Scientist: The starting design is a nanobody against urease subunit gamma.

Target sequence: MQLTPREVEKLMIYTLSDVAFKRKARGLKLNYPEAVSIITETAMEGARDGKSVEDVMKEASKVLTKDDVMDGVADLIPNVQVEAIFTDGSRLVTVHDPIK

Starting nanobody: EVQLVESGGGVVQPGRSLRLSCAASGFPLSFYLNHWVRQAPGKGLEWIGNILVSFVKANNPSLKSLVTISRDDSTNTLYLQMNSLRAEDTAIYYCARLGLLGLEALGFDYWGKGTLVTVSS

Predicted starting complex, target first:
Amino acid sequence: MQLTPREVEKLMIYTLSDVAFKRKARGLKLNYPEAVSIITETAMEGARDGKSVEDVMKEASKVLTKDDVMDGVADLIPNVQVEAIFTDGSRLVTVHDPIK
Amino acid sequence: EVQLVESGGGVVQPGRSLRLSCAASGFPLSFYLNHWVRQAPGKGLEWIGNILVSFVKANNPSLKSLVTISRDDSTNTLYLQMNSLRAEDTAIYYCARLGLLGLEALGFDYWGKGTLVTVSS
């Protein structure tokens, strides 16, 4: 299987997000990369679904709460900046203070 | 042996740009979360930002300087691009690695020795 470096990175995000969702469903607290992967996957899928940047930012900011993550993780994520592919091209989505 | 070596520091005039490099050895940068931090004279450590994958990053929203973090996996090198430098950006700049799953005791497990950036007229 031949993947570009960017395709490999996307696969890593989707795989980590899938693992993180399974851990969350078991009631386990998420670590930093798990939390970021879920937020990122939500933004990437929203962009692919044809949602606006504004809607994607809103949805990605609601997917996790402080109760979903290990102590201190929310404070380490003041934002997540995702270059996502929308129907009209690549756009930077900045999800501010995504874990409340 | 894990090593992180920063370079590219020096004296620059305000308003100019500078790119710092962090050469990593003993581990692939792509398997770890890598961060830039700095320490101004007489101050504590200040987090600058990080990179998870090429299209997912985070930065310290309190910083006034324009910064961009990037990574070159073929040379295993982390970069910090700083634009519109100000005197308050004078500091020792470090790259640091966050341990992969050790998040209850969050802390960087490996650091470089730092590279000094002095912004002055």
């Amino acid at each position: 299987m031949q993947l570009t470096p960017r395709e490999v990175e996307k696969l890593m995000i989707y795989t980590l997000s899938d693992v993180a969702f399974k851990r969350k469903a078991r009631g386990l607290k998420l670590n930093y990369p798990e939390a970021v992967s879920i937020i990122t996957e939500t933004a990437m899928e929203g962009a692919r679904d044809g949602k606006s940047v504004e809607d994607v930012m809103k949805e990605a900011s609601k997917v996790l709460t402080k109760d979903d993550v290990m102590d201190g993780v929310a404070d380490l994520i003041p934002n997540v900046q995702v270059e996502a592919i929308f129907t009209d091209g690549s756009r930077l989505v900045t999800v501010h203070d995504p874990i409340k | 042996e894990v090593q992180l070596v920063e370079s590219g520091g020096g004296v620059v005039q305000p308003g100019r740009s500078l790119r710092l490099s962090c050469a990593a050895s003993g581990f692939p940068l792509s398997f770890y979360l890598n961060h830039w931090v700095r320490q101004a004279p007489g101050k504590g450590l200040e987090w600058i930002g990080n990179i998870l994958v090429s299209f997912v990053k985070a930065n310290n929203p309190s910083l006034k300087s324009l910064v961009t973090i990037s990574r070159d996996d073929s040379t295993n090198t982390l970069y910090l691009q700083m634009n519109s430098l100000r005197a308050e950006d004078t500091a020792i700049y470090y790259c640091a690695r966050l341990g992969l799953l050790g998040l209850e005791a969050l802390g960087f497990d490996y650091w470089g020795k730092g590279t000094l950036v002095t912004v002055s007229s």

How does it sit?

Colleague: All structures and binding outcomes here are computed, not measured. Numbering runs sequentially along each chain, with no antibody scheme.

The binder's CDR2 lies against target helices bearing Glu9, Ile13 and Thr40, and pairs its backbone with a target strand at Gln81 and Glu83. In the binder's framework, Arg71 forms a salt bridge with target Glu9, while Trp47 and Pro61 rest on target Pro78. CDR1 meets target Tyr32, and CDR3 reaches target loop residues Asn31, Met70 and Leu76. Each design is compared with the best so far, the parent.

Scientist: What happens with glycine in place of Asn59, in CDR2?

Colleague: Predicted binding is about the same, so the parent stays. Asparagine's side-chain hydrogen bonds to target Asn79 and Gln81 disappear, but the backbone bond to Asn79 survives. That suggests the side chain is dispensable.

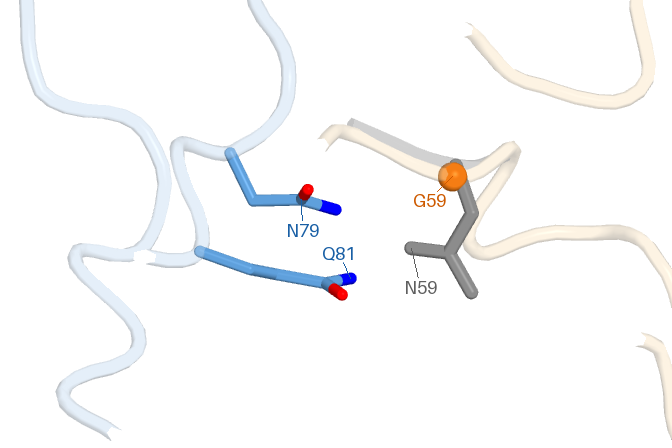
Glycine in place of Asn59 near target Asn79 and Gln81, with the old side chain gray, the new residue orange and the target's residues blue. These views use one predicted model apiece and draw its polar contacts as dashes; a bond that most other predictions lack is treated as absent in the text.

Scientist: And alanine in place of Val56 in CDR2, with glycine in place of Leu103 in CDR3?

Colleague: That design scores far below the parent. Valine lay against target Thr40 and leucine against target Asn31, but now the binder cannot be placed reliably. This pair alone cannot tell us which swap is responsible.

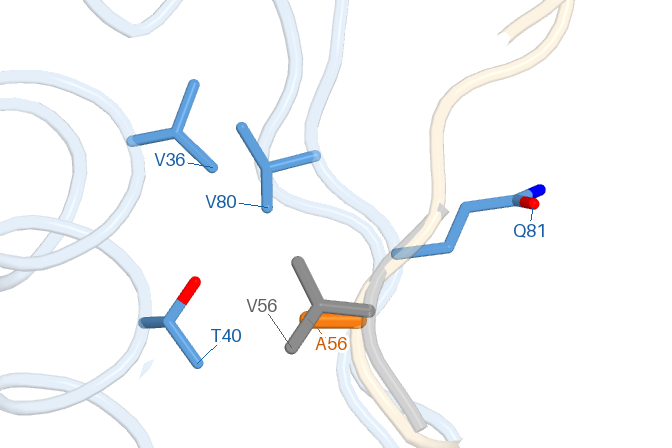
Alanine in place of Val56, with target Val36, Thr40, Val80 and Gln81.

Scientist: What about tyrosine in place of Asn59?

Colleague: Computed binding goes down sharply, and no dependable arrangement emerges. Since glycine is tolerated, losing the amide's hydrogen bonds is an unlikely cause. More probably, the ring has no room beside the target strand.

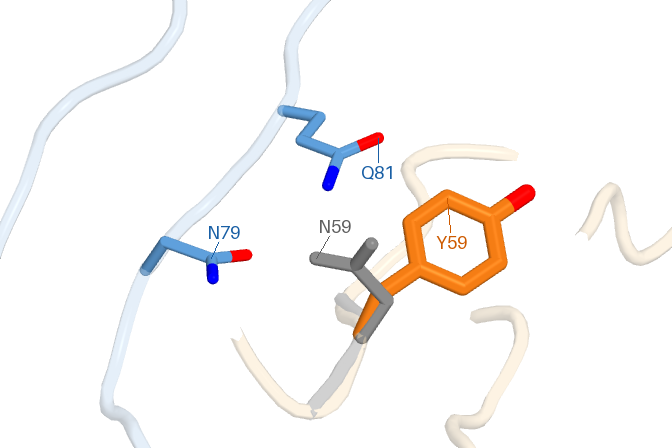
Tyrosine in place of Asn59, overlaid on the parent's pose by target Asn79 and Gln81.

Scientist: How does glycine in place of Leu103 do alone?

Colleague: Predicted binding is much stronger, and this becomes the parent. Glycine only grazes target Asn31 and Met70, but neighbouring binder Gly102 gains a backbone hydrogen bond to Asn31. Binder Leu52 also shifts from target Val36 to Ile13. Glycine's flexibility may let CDR3 settle more closely. The result also points to the Val56 swap as the likely liability in the earlier pair.

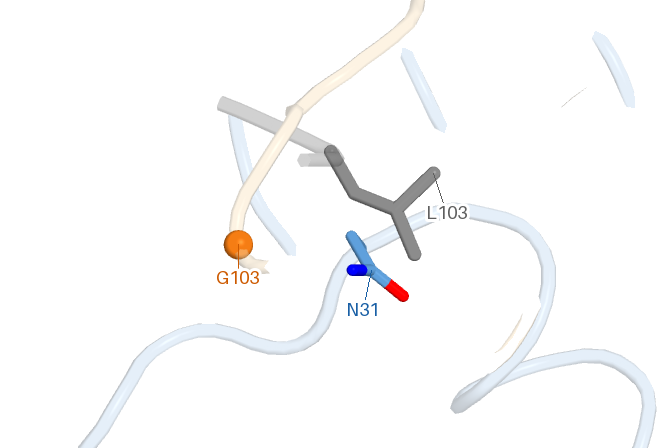
Glycine in place of Leu103 near target Asn31, with the old binder overlaid on the new pose.

Scientist: And isoleucine in place of Gly99, also in CDR3?

Colleague: The modelled interface improves, and the swap is kept. Like glycine, isoleucine only brushes target Pro33, so the gains lie elsewhere. Binder His35 now meets target Tyr32, binder Leu98 meets target Pro33, and binder Ala105 bonds backbone to backbone with target Tyr32. The branched side chain may help shape the loop.

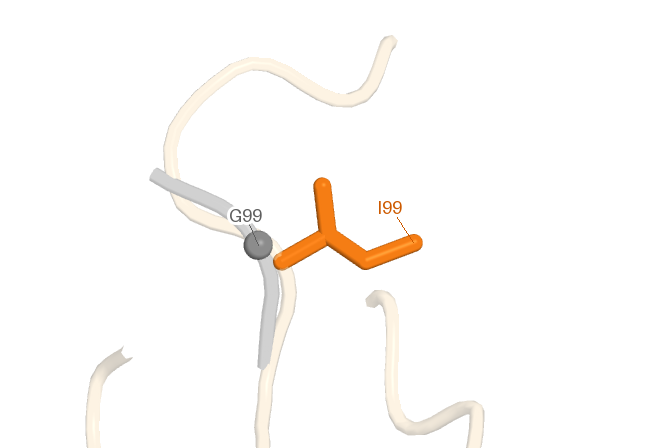
Isoleucine in place of Gly99, with no target residue near enough to draw.

Scientist: What about asparagine in place of Ser54 with serine in place of Val56, both in CDR2?

Colleague: The pair is predicted to weaken binding greatly. Ser54 hydrogen-bonded to target Glu9 and Val56 touched target Thr40, but the new design has no trustworthy placement. A longer hydrogen-bond donor or the loss of a nonpolar contact could each be to blame.

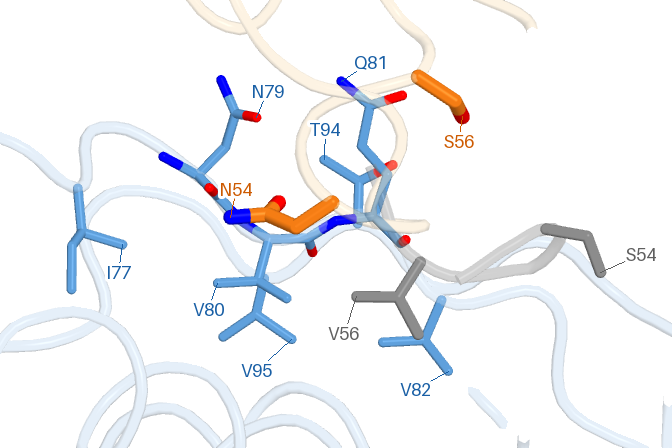
Asparagine in place of Ser54 and serine in place of Val56, overlaid on the parent's pose near target Asn79, Val80, Gln81 and Val82.

Scientist: And leucine in place of Glu104, in CDR3?

Colleague: It scores far below the parent. Glutamate's backbone bonded to target Asn31, whereas leucine just skims target Leu76. Binder Gly102 and Ala105 also lose their bonds to target Asn31 and Tyr32. A hydrophobic side chain here may draw the loop out of position.

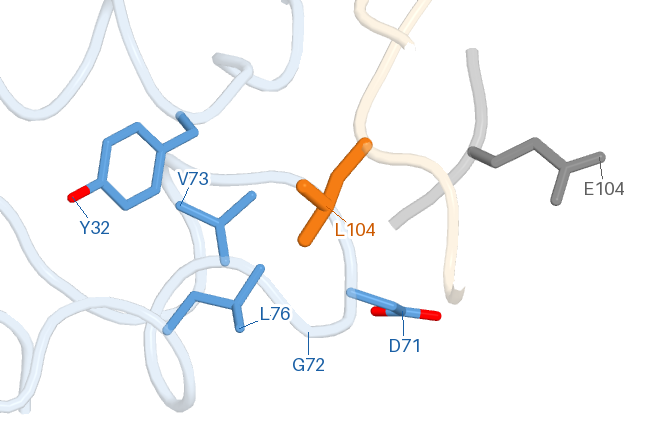
Leucine in place of Glu104 near target Tyr32, Val73 and Leu76, with the old binder overlaid on the new pose.

Scientist: What does tyrosine in place of Ser54 do?

Colleague: The modelled interface deteriorates badly. Tyrosine keeps the backbone bond to target Glu9 but loses serine's side-chain bond. It leans on target Arg6 and Glu9, while binder Phe55 loses both contacts, so the ring seems to displace its neighbour.

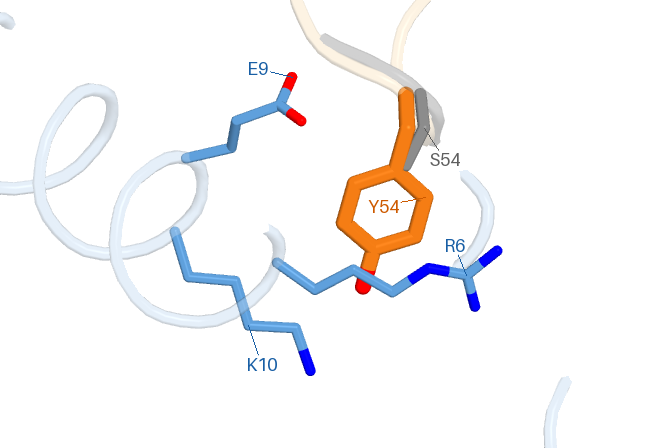
Tyrosine in place of Ser54, with target Arg6, Glu9 and Lys10.

Scientist: How about tyrosine in place of Gly103 with threonine in place of Glu104?

Colleague: Predicted binding is far weaker. Tyrosine scarcely reaches target Asp71 and Val73, and threonine lacks the backbone bond to target Asn31. Binder His35 and Leu98 come away from target Tyr32 and Pro33. The loop probably changes shape, though neither swap is isolated.

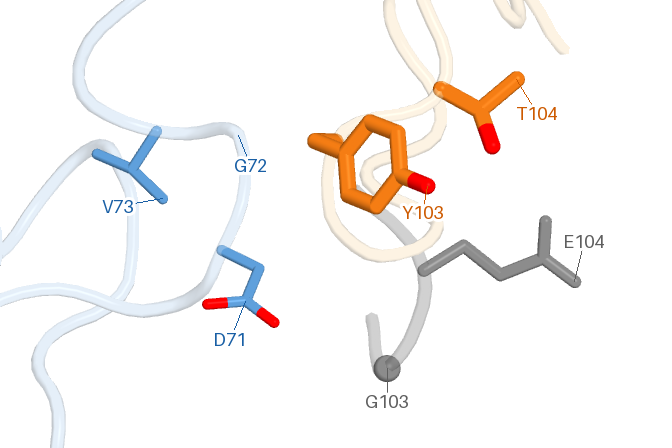
Tyrosine in place of Gly103 and threonine in place of Glu104 near target Asp71, Gly72 and Val73, with the old binder overlaid on the new pose.

Scientist: And leucine in place of Ile99?

Colleague: Computed binding goes down. Both residues only graze target Pro33, so the contacts don't explain it. Isoleucine branches closer to the backbone, which might restrain the loop better.

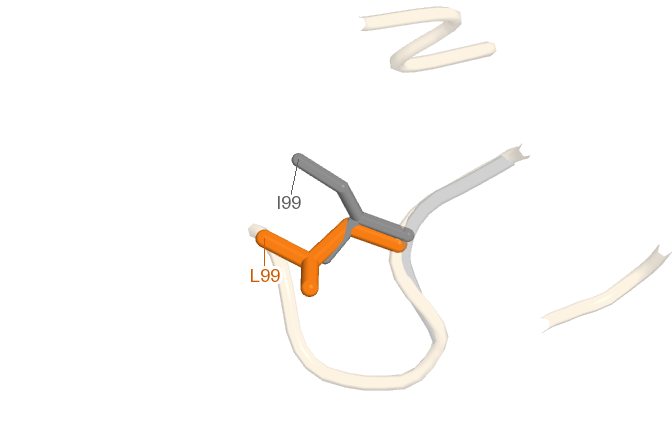
Leucine in place of Ile99, with no target residue close enough to show.

Scientist: What about tyrosine in place of Asn59 on this parent?

Colleague: It scores far below this one too. Where asparagine bonded to target Asn79 and Gln81, tyrosine leaves the binder without a credible position. The changes in CDR3 apparently cannot compensate.

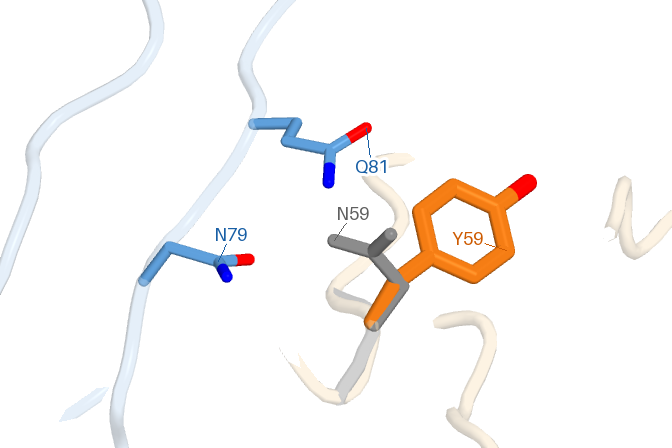
Tyrosine in place of Asn59, superimposed on the parent's pose beside target Asn79 and Gln81.

Scientist: And tryptophan in place of Leu100, in CDR3?

Colleague: Predicted binding is much weaker. Tryptophan keeps leucine's contact with target Leu16 and adds target Pro33. However, binder Glu104 and Ala105 lose their backbone bonds to target Asn31 and Tyr32, and binder Leu106 leaves that tyrosine. Accommodating the large ring seems to cost more than its extra contact earns.

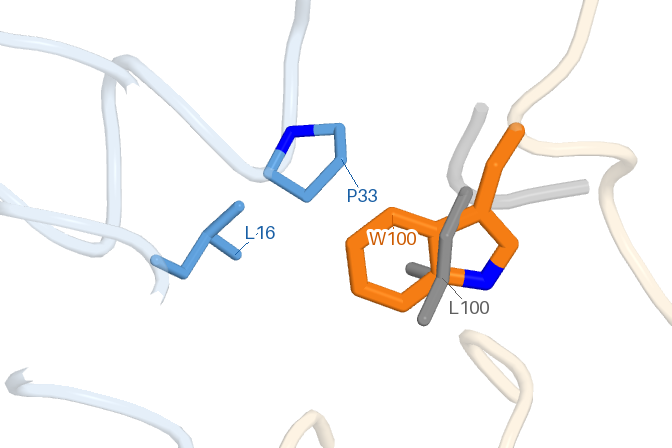
Tryptophan in place of Leu100 near target Leu16 and Pro33, with the old binder overlaid on the new pose.

Scientist: What about aspartate in place of Val56, with isoleucine in place of Ala105 in CDR3?

Colleague: Computed binding goes down steeply, and the binder's placement becomes uncertain. Aspartate puts a charge where valine met target Thr40. Isoleucine adds bulk where alanine fitted against target Met70 and bonded to target Tyr32. Either could be disruptive.

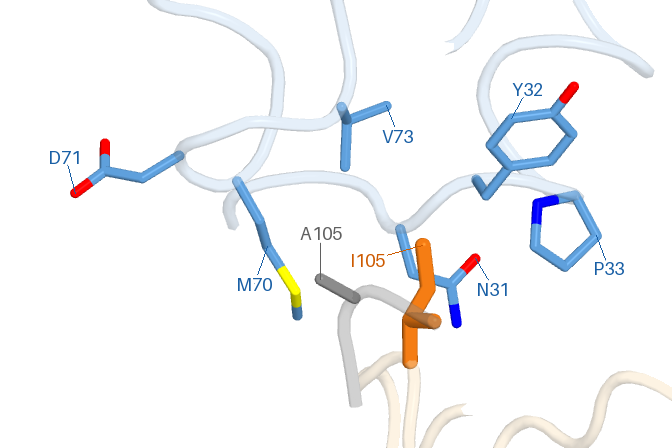
Isoleucine in place of Ala105, overlaid on the parent's pose near target Asn31, Tyr32, Pro33 and Met70.

Scientist: And alanine in place of Val53 in CDR2, with glycine in place of Leu106 in CDR3?

Colleague: The modelled interface deteriorates greatly. Alanine still reaches target Glu9 but no longer Ile13, and glycine gives up leucine's contacts with target Tyr32 and Leu76. Both remove hydrophobic surface, a plausible cause, but their shares are unknown.

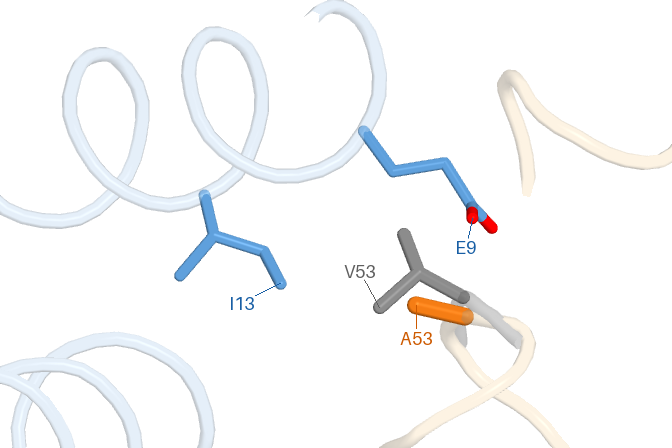
Alanine in place of Val53, with target Glu9 and Ile13.

Scientist: What if alanine in place of Val53 comes with tyrosine in place of Asn59?

Colleague: That design scores far below the parent, with no reliable structure to inspect. The swaps affect contacts with both the target helix at Ile13 and the target strand at Asn79. Tyrosine alone has a similar effect, so this says little about alanine.

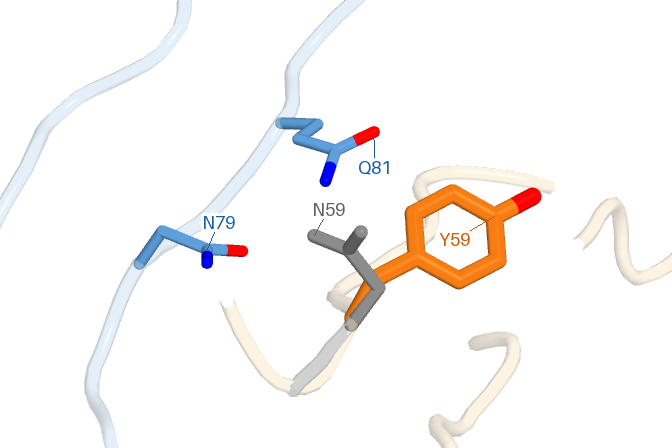
Tyrosine in place of Asn59, laid onto the parent's pose with target Asn79 and Gln81.

Scientist: How about isoleucine in place of Ser30 in CDR1, with serine in place of Ala58 in CDR2?

Colleague: The pair is predicted to strengthen binding, and both swaps join the parent. Alanine hardly met the target strand, whereas serine hydrogen-bonds to both backbone and side chain of target Asn79. Position 30 still only brushes target Met12, but binder Phe31 now rests on that methionine, and binder Leu33 on target Pro33. The new hydroxyl is an appealing explanation, yet either swap may contribute.

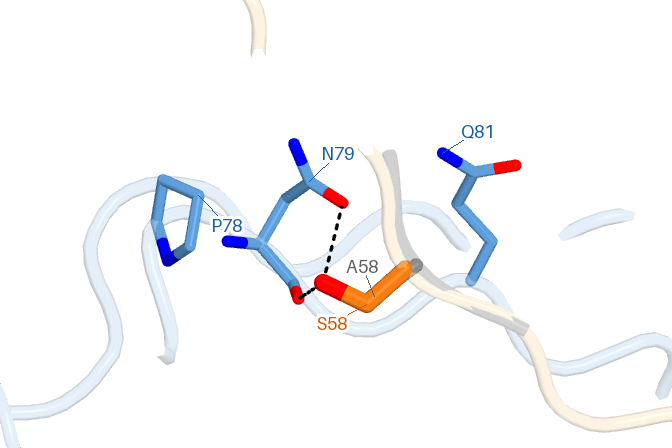
Serine in place of Ala58, with target Pro78, Asn79 and Gln81.

Scientist: And leucine in place of Gly103, restoring the starting residue?

Colleague: Predicted binding is far weaker. Glycine lightly touched target Asn31 and Met70, while leucine finds no lasting partner. Binder Leu33 and Leu98 lose target Pro33, and binder His35 loses target Tyr32. This supports the idea that glycine matters through loop shape.

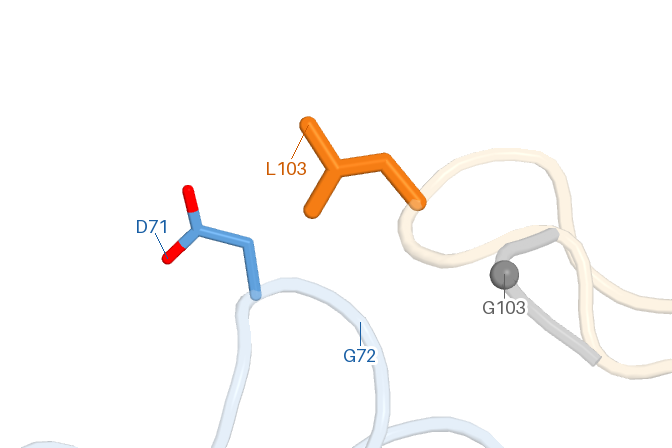
Leucine in place of Gly103 near target Asp71 and Gly72, with the old binder overlaid on the new pose.

Scientist: What about glutamine in place of Phe55, in CDR2?

Colleague: Computed binding goes down a long way, leaving no convincing pose. Phenylalanine nestled among target Arg6, Glu9, Lys10 and Met44, with its backbone bonded to target Glu83. Polar, flexible glutamine probably cannot match a flat ring against methionine and the carbon stretches of those charged side chains.

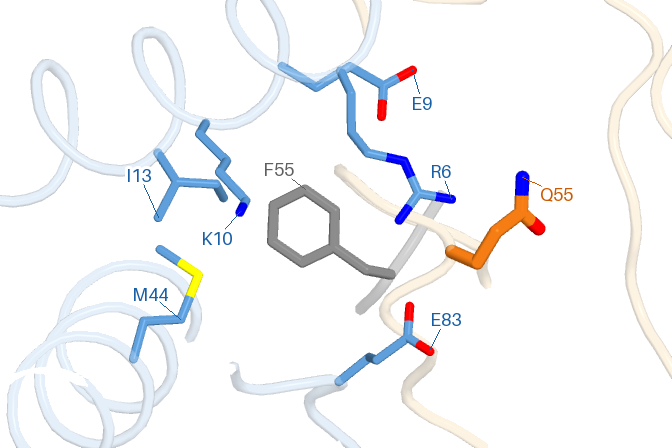
Glutamine in place of Phe55, with target Arg6, Glu9, Lys10, Ile13, Met44 and Glu83.

Scientist: Which design ranks highest overall?

Colleague: The one with isoleucine in place of Ser30, serine in place of Ala58, isoleucine in place of Gly99 and glycine in place of Leu103. It scores far above the start, and its interface is predicted with confidence.

Its sequence: EVQLVESGGGVVQPGRSLRLSCAASGFPLIFYLNHWVRQAPGKGLEWIGNILVSFVKSNNPSLKSLVTISRDDSTNTLYLQMNSLRAEDTAIYYCARLILLGGEALGFDYWGKGTLVTVSS

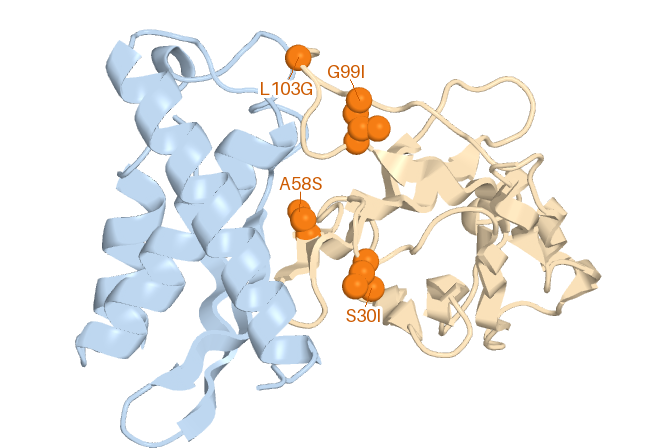
The whole final complex, with the target pale blue, the binder pale orange and side chains that differ from the start as orange spheres.

Scientist: So what does this target want from a binder?

Colleague: In CDR2, the predictions favor an aromatic Phe55 against the target helices, a small Ser54 bonding to target Glu9, and probably a nonpolar Val56 against target Thr40. Along the target strand they favor backbone hydrogen bonds and compact residues: asparagine or glycine at binder position 59, and serine at 58, whose benefit appears only alongside Ile30.

In CDR3, they favor isoleucine at 99, glycine at 103 and glutamate at 104, apparently to present the loop's backbone to target Asn31 and Tyr32, while binder Leu100 and Leu106 supply hydrophobic contact. They argue against large rings at binder positions 54, 59 and 100, leucine at 99, 103 or 104, glutamine at 55, and trimming Val53 and Leu106 together.